The target is Rap guanine nucleotide exchange factor 1 (epac-1) from Caenorhabditis elegans.

Target sequence: CGYSVMAGKAEKILEYVLETRIDALGDDISELDVFVEDFILTHDAFMPDNTVCNFLKSYYFRTPYRATRDSITDSCTEEVRCKRRVVQFVYVWCSLLRVNFFLNPVTNSFVEELFCHVIDDRKRLGGMEDILTRIGSIR

Starting minibinder: DPEERIKLWEEALRLDPEDPFALWRLARAYEAKGQHDRALDVLEKALSIDPDDPYVWYFMGYVYRRMGRLEKAAEHFERAVELAPDDELYLKFLAKVYEELGRKEEAEKLYRRARELK

The two are predicted to dock like this:
């Protein structure tokens, strides 16, 4: 009830971050704005780690849909973009939390799970090489 | 619910008063509620256990920056950089607070050091 309402708001915030803030970041954490820093550094108070990981997994596996005639390349590009956003978010997350990210078994095991998904998806999707490099550097 | 997270970590600390993970999680929960002084009290306890943990110094700097105490934030980020001089995260956070203080040349030196680590 009360917790569920907070989790719903938190999921909207996380989706906003993925949709609007994470693509522009690249490798330079100094370009991360205060909004994203504050969310990542304090999120546990309103969105537990397992809830964040579950949302990220759901977002990772989104299959983009276009109501119009999309090329197969456009569809694959959007699918890969969702995966890139998740891996980039996890990169920032562990970069800000450092050893505390890996001491947490929930987030540590999520990285391993995500790495396996990236490996599997590389078999069927082009454009996954940068994503594989990024997730590998987190490990 | 921040109050429930606080109670969780306070209970964990009753069972193990020097658990550094619980101290850090409690500090985060206080900070999420804007209870900066309580967050700093918990982080000072963590420093009494391990005064050479650059992450604790860094997080205290983050709390001071949220309080608007930019010179205090710089002091704590400086300590984190002293303890881990080749850490891109601490260099970038110190540089950002130097910019906010108007110390642009010092900030640029730190950004340059951080770029060289990549």

All structures and binding outcomes here are computed predictions, not measurements.

Design 1 changes the binder's Asp87 to Val and is predicted to diminish binding. This loop aspartate forms a salt bridge with target Arg98, which valine cannot replace, and the variant has no reliable placement on the target. The starting sequence remains the working design.

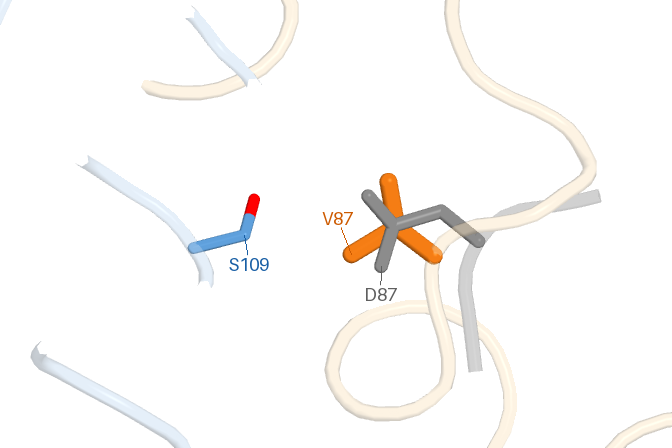
Asp87 to Val near target Ser109, with the old binder overlaid on the new pose, the old side chain gray, the new one orange and the target blue. Dashes in these pictures mark polar contacts in a single prediction; some don't hold up in repeat predictions, and the text doesn't count them.

Design 2, Tyr58 to Trp in helix 4, is predicted to boost binding greatly. Tyrosine only grazes target Leu41 and Leu96, whereas tryptophan rests against both, so the larger ring probably fills this hydrophobic patch better. Binder Phe59 loses target Leu41, while binder Phe21 gains target Asn100. Trp58 enters the working design.

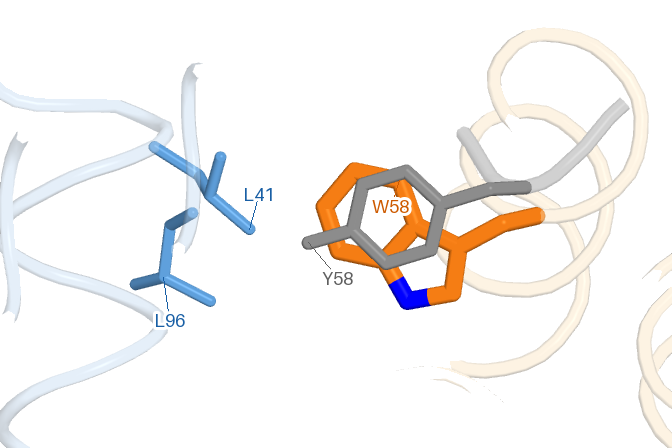
Tyr58 to Trp beside target Leu41 and Leu96.

Design 3 changes Ala32 to Asn in helix 2, and predicted binding is sharply diminished. Alanine sits against target Thr42 and Ala45. Asparagine keeps the Thr42 contact and adds hydrogen bonds to target Asp44 and the Leu41 backbone. However, binder Arg25 loses its salt bridge to Asp44, and binder Arg28 its hydrogen bond to target His43. The larger polar group may disrupt more than it adds.

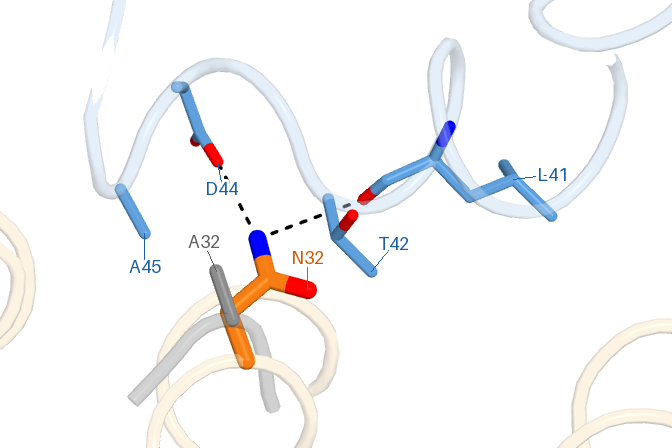
Ala32 to Asn among target Leu41, Thr42, Asp44 and Ala45.

In design 4, Ala32 to Gly is predicted to boost binding. Glycine hardly reaches target Thr42 and Ala45, but binder Arg28 now packs against target Leu41, and binder Tyr62 against Thr42. Together with the asparagine result, this suggests a tight spot where less bulk lets neighboring residues settle closer. Gly32 is carried forward.

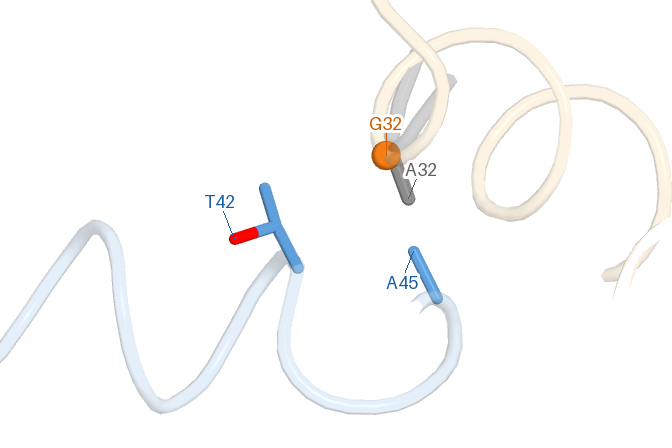
Ala32 to Gly beside target Thr42 and Ala45.

Design 5, Leu89 to Asp in helix 6, is predicted to diminish binding greatly. Leucine lies against target Arg98. Aspartate forms a salt bridge with that arginine and touches target Val99, but the binder adopts a different pose. Arginine has a nonpolar stem as well as a charged tip, and covering the stem may matter more when binder Asp87 already supplies a countercharge. Leu89 stays.

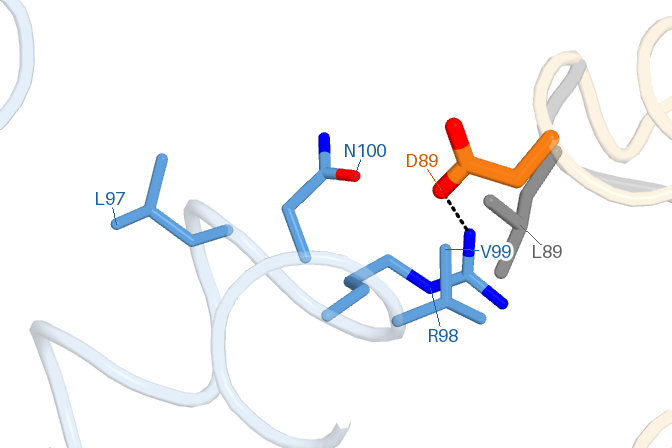
Leu89 to Asp near target Leu97, Arg98, Val99 and Asn100, with the old binder overlaid on the new pose.

With Tyr62 to Glu in helix 4, design 6 shows greatly diminished predicted binding. Tyrosine hydrogen-bonds to target Asp38 and contacts target Leu41 and Thr42. Glutamate removes the ring and would bring a negative charge toward Asp38, which may explain why no dependable pose emerges. Tyr62 is retained.

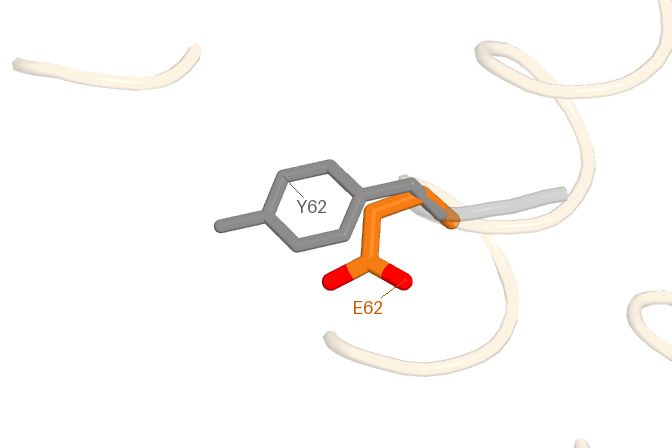
Tyr62 to Glu, with the old binder superimposed on the new pose.

Design 7 changes Arg66 to Ala, also in helix 4, and is predicted to diminish binding severely. Arginine forms a salt bridge with target Asp38, and with alanine the binder's placement becomes uncertain. This acidic site appears to favor a positive partner, and the working design keeps Arg66.

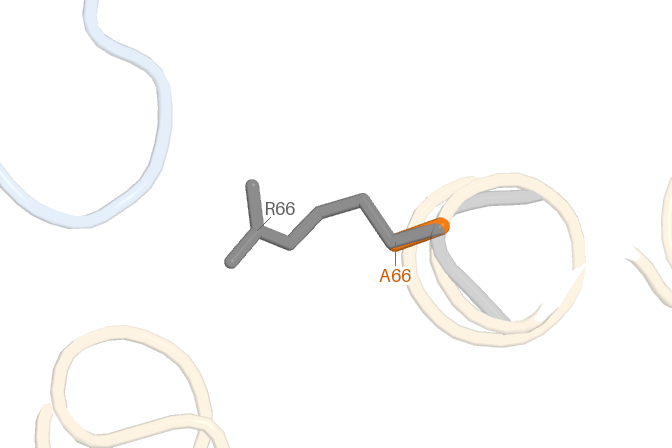
Arg66 to Ala, with the old binder overlaid on the new pose.

Design 8 combines Asp87 to Trp with Lys96 to Gln, a pair predicted to diminish binding greatly. Binder Asp87 pairs with target Arg98, while binder Lys96, in helix 6, pairs with target Glu37 and hydrogen-bonds to the backbone of target Leu32. Both replacements are neutral, and no convincing complex is modeled. The loss of two salt bridges is a plausible cause, though each change's share is unknown. Neither is kept.

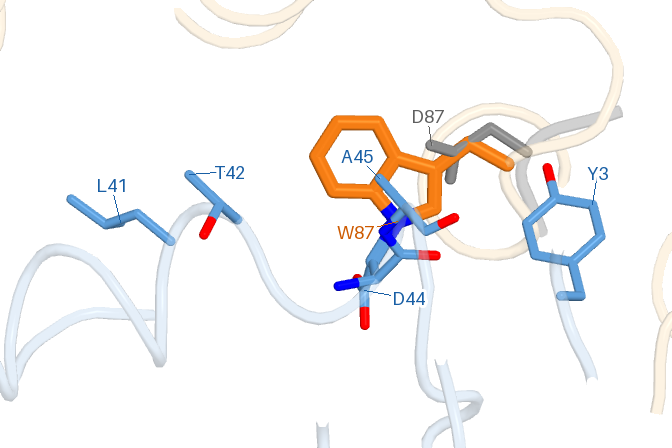
Asp87 to Trp near target Tyr3, Leu41, Thr42, Asp44 and Ala45, with the old binder overlaid on the new pose.

In design 9, Trp58 to Gln and Lys92 to His together are predicted to diminish binding sharply. In the working design, Trp58 covers target Leu41, and Lys92 in helix 6 contacts target Ile29 and Ser30 and forms a salt bridge with Glu37. Glutamine offers less hydrophobic surface, and histidine is shorter than lysine and mostly uncharged. Either could account for the unreliable pose, and both are dropped.

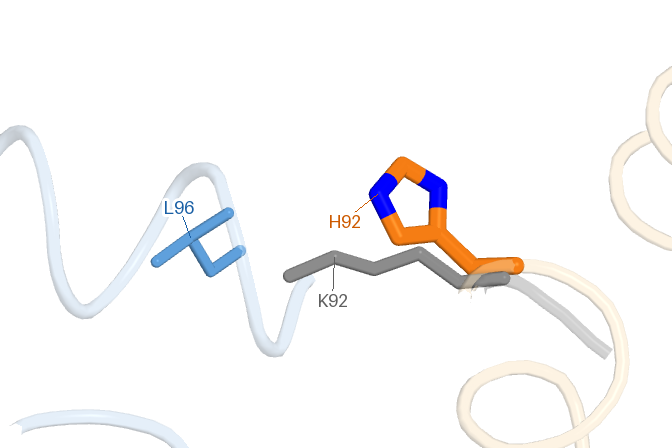
Lys92 to His near target Leu96, with the old binder superimposed on the new pose.

Design 10 pairs Glu31 to Leu with Lys96 to Arg and is predicted to boost binding. Glu31 in helix 2 has no consistent partner, whereas leucine meets target Thr42. Arginine preserves the salt bridge to target Glu37 and trades the hydrogen bond to target Leu32 for packing against Val34. Elsewhere, binder Tyr55 and Trp58 gain packing with target Leu96, while binder Arg65 loses its bridge to Glu37. Added nonpolar contact may explain the gain, but neither change can be credited alone. Both join the working design.

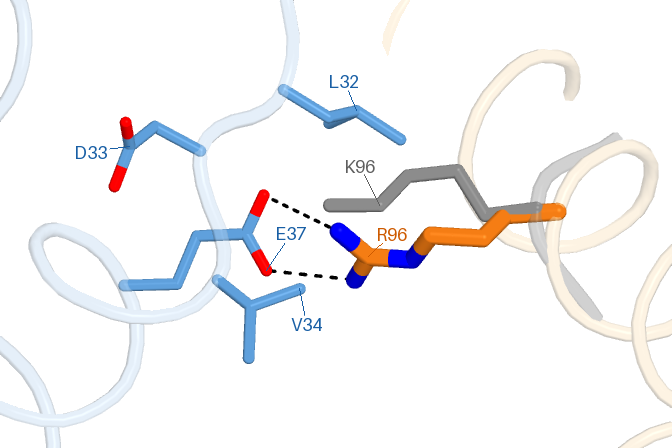
Lys96 to Arg beside target Leu32, Asp33, Val34 and Glu37.

Design 11, Tyr55 to Ser in helix 4, is predicted to diminish binding. Tyrosine lies across target Leu96, Leu97 and Arg98 and hydrogen-bonds to the Leu96 backbone. Serine, probably too short to span the gap, makes no lasting contact, and binder Leu89 also loses Arg98. Tyr55 stays.

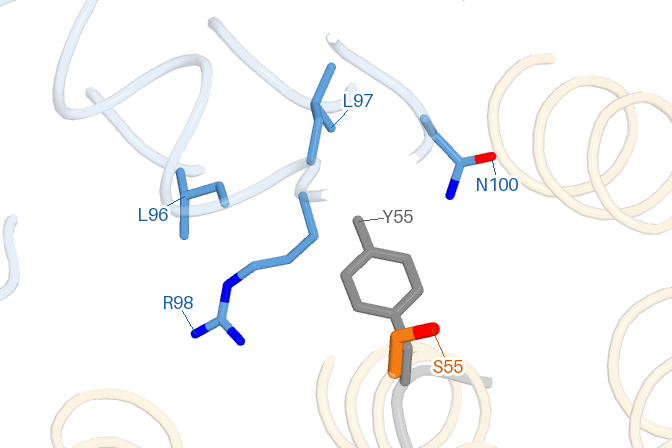
Tyr55 to Ser beside target Leu96, Leu97, Arg98 and Asn100.

Changing Trp24 to Lys in helix 2 diminishes predicted binding in design 12. Tryptophan rests on target Leu97 and Asn100, while lysine only brushes Asn100. A flexible charged chain seems a poor substitute for the broad ring, and Trp24 is retained.

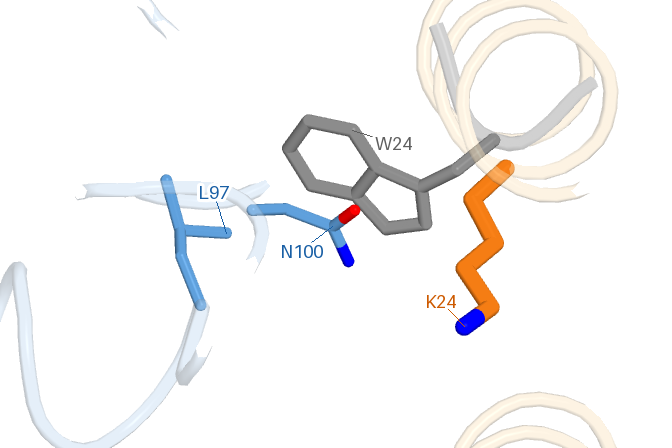
Trp24 to Lys beside target Leu97 and Asn100.

Design 13 changes Trp24 to Gly and Leu31 to Glu, and is predicted to diminish binding greatly. It removes the ring facing target Leu97 and Asn100 and the leucine facing target Thr42, leaving no trustworthy pose. Earlier designs dock with Glu31, which casts suspicion on the glycine, although that change is not tested alone. Neither is carried forward.

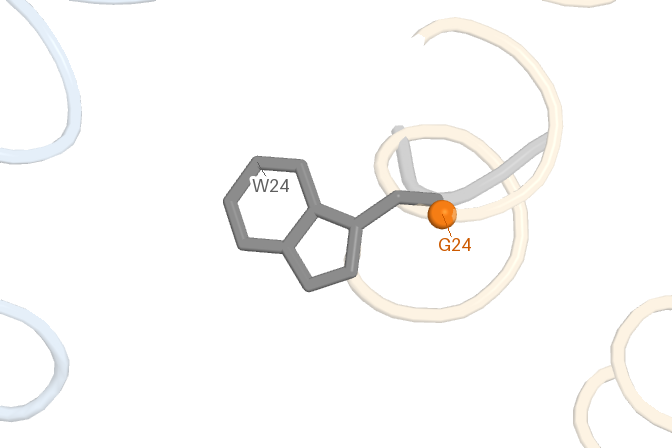
Trp24 to Gly, with the old binder overlaid on the new pose.

In design 14, Phe21 to Pro with Arg96 to Asn is predicted to diminish binding. Phe21 in helix 2 touches target Asn100, Leu103 and Asn104, of which proline keeps only Leu103. Asparagine loses the arginine's contacts with target Val34 and Glu37. Salt bridges from binder Arg25 and Arg66 also disappear. Either change could contribute, and both are set aside.

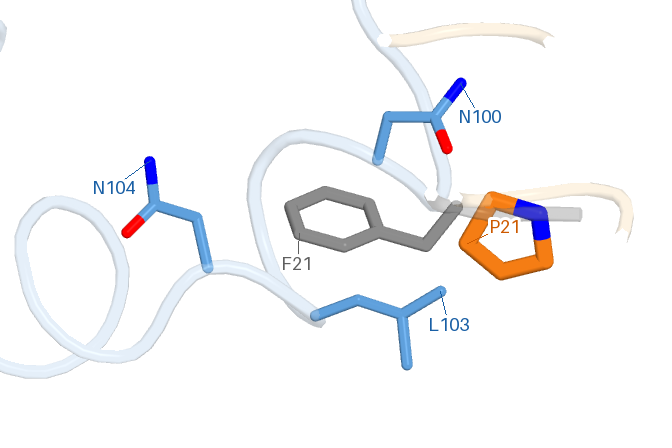
Phe21 to Pro beside target Asn100, Leu103 and Asn104.

Design 10 is the best overall. Its changes from the start, Glu31 to Leu, Ala32 to Gly, Tyr58 to Trp and Lys96 to Arg, are together predicted to boost binding greatly, and its interface is modeled with confidence.

Final sequence: DPEERIKLWEEALRLDPEDPFALWRLARAYLGKGQHDRALDVLEKALSIDPDDPYVWWFMGYVYRRMGRLEKAAEHFERAVELAPDDELYLKFLARVYEELGRKEEAEKLYRRARELK

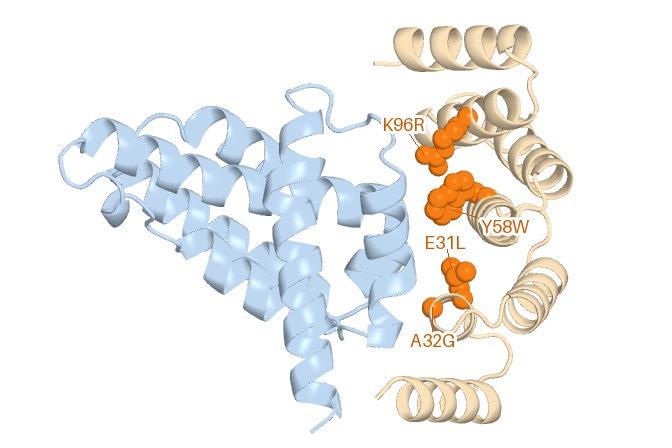
The whole final complex, with the target pale blue, the binder pale orange and side chains that differ from the start as orange spheres.

For this target, the predictions favor large aromatic side chains on the binder: Trp24, Tyr55 and Trp58 over the surface formed by target Leu41, Leu96 and Leu97, and Tyr62 reaching both Leu41 and Asp38. Around these, they favor complementary charges, with binder Arg66 facing target Asp38 and binder Asp87 facing target Arg98, supported by the binder's nonpolar Leu89. Binder position 32 does best with glycine among the residues tried. Evidence from paired changes also supports the binder's Phe21, Leu31, Lys92 and a long positive side chain at position 96 facing target Glu37. The predictions disfavor shrinking the aromatics, neutralizing those salt bridges, placing acids at binder positions 62 or 89, and adding polar bulk at position 32, even when it brings new hydrogen bonds.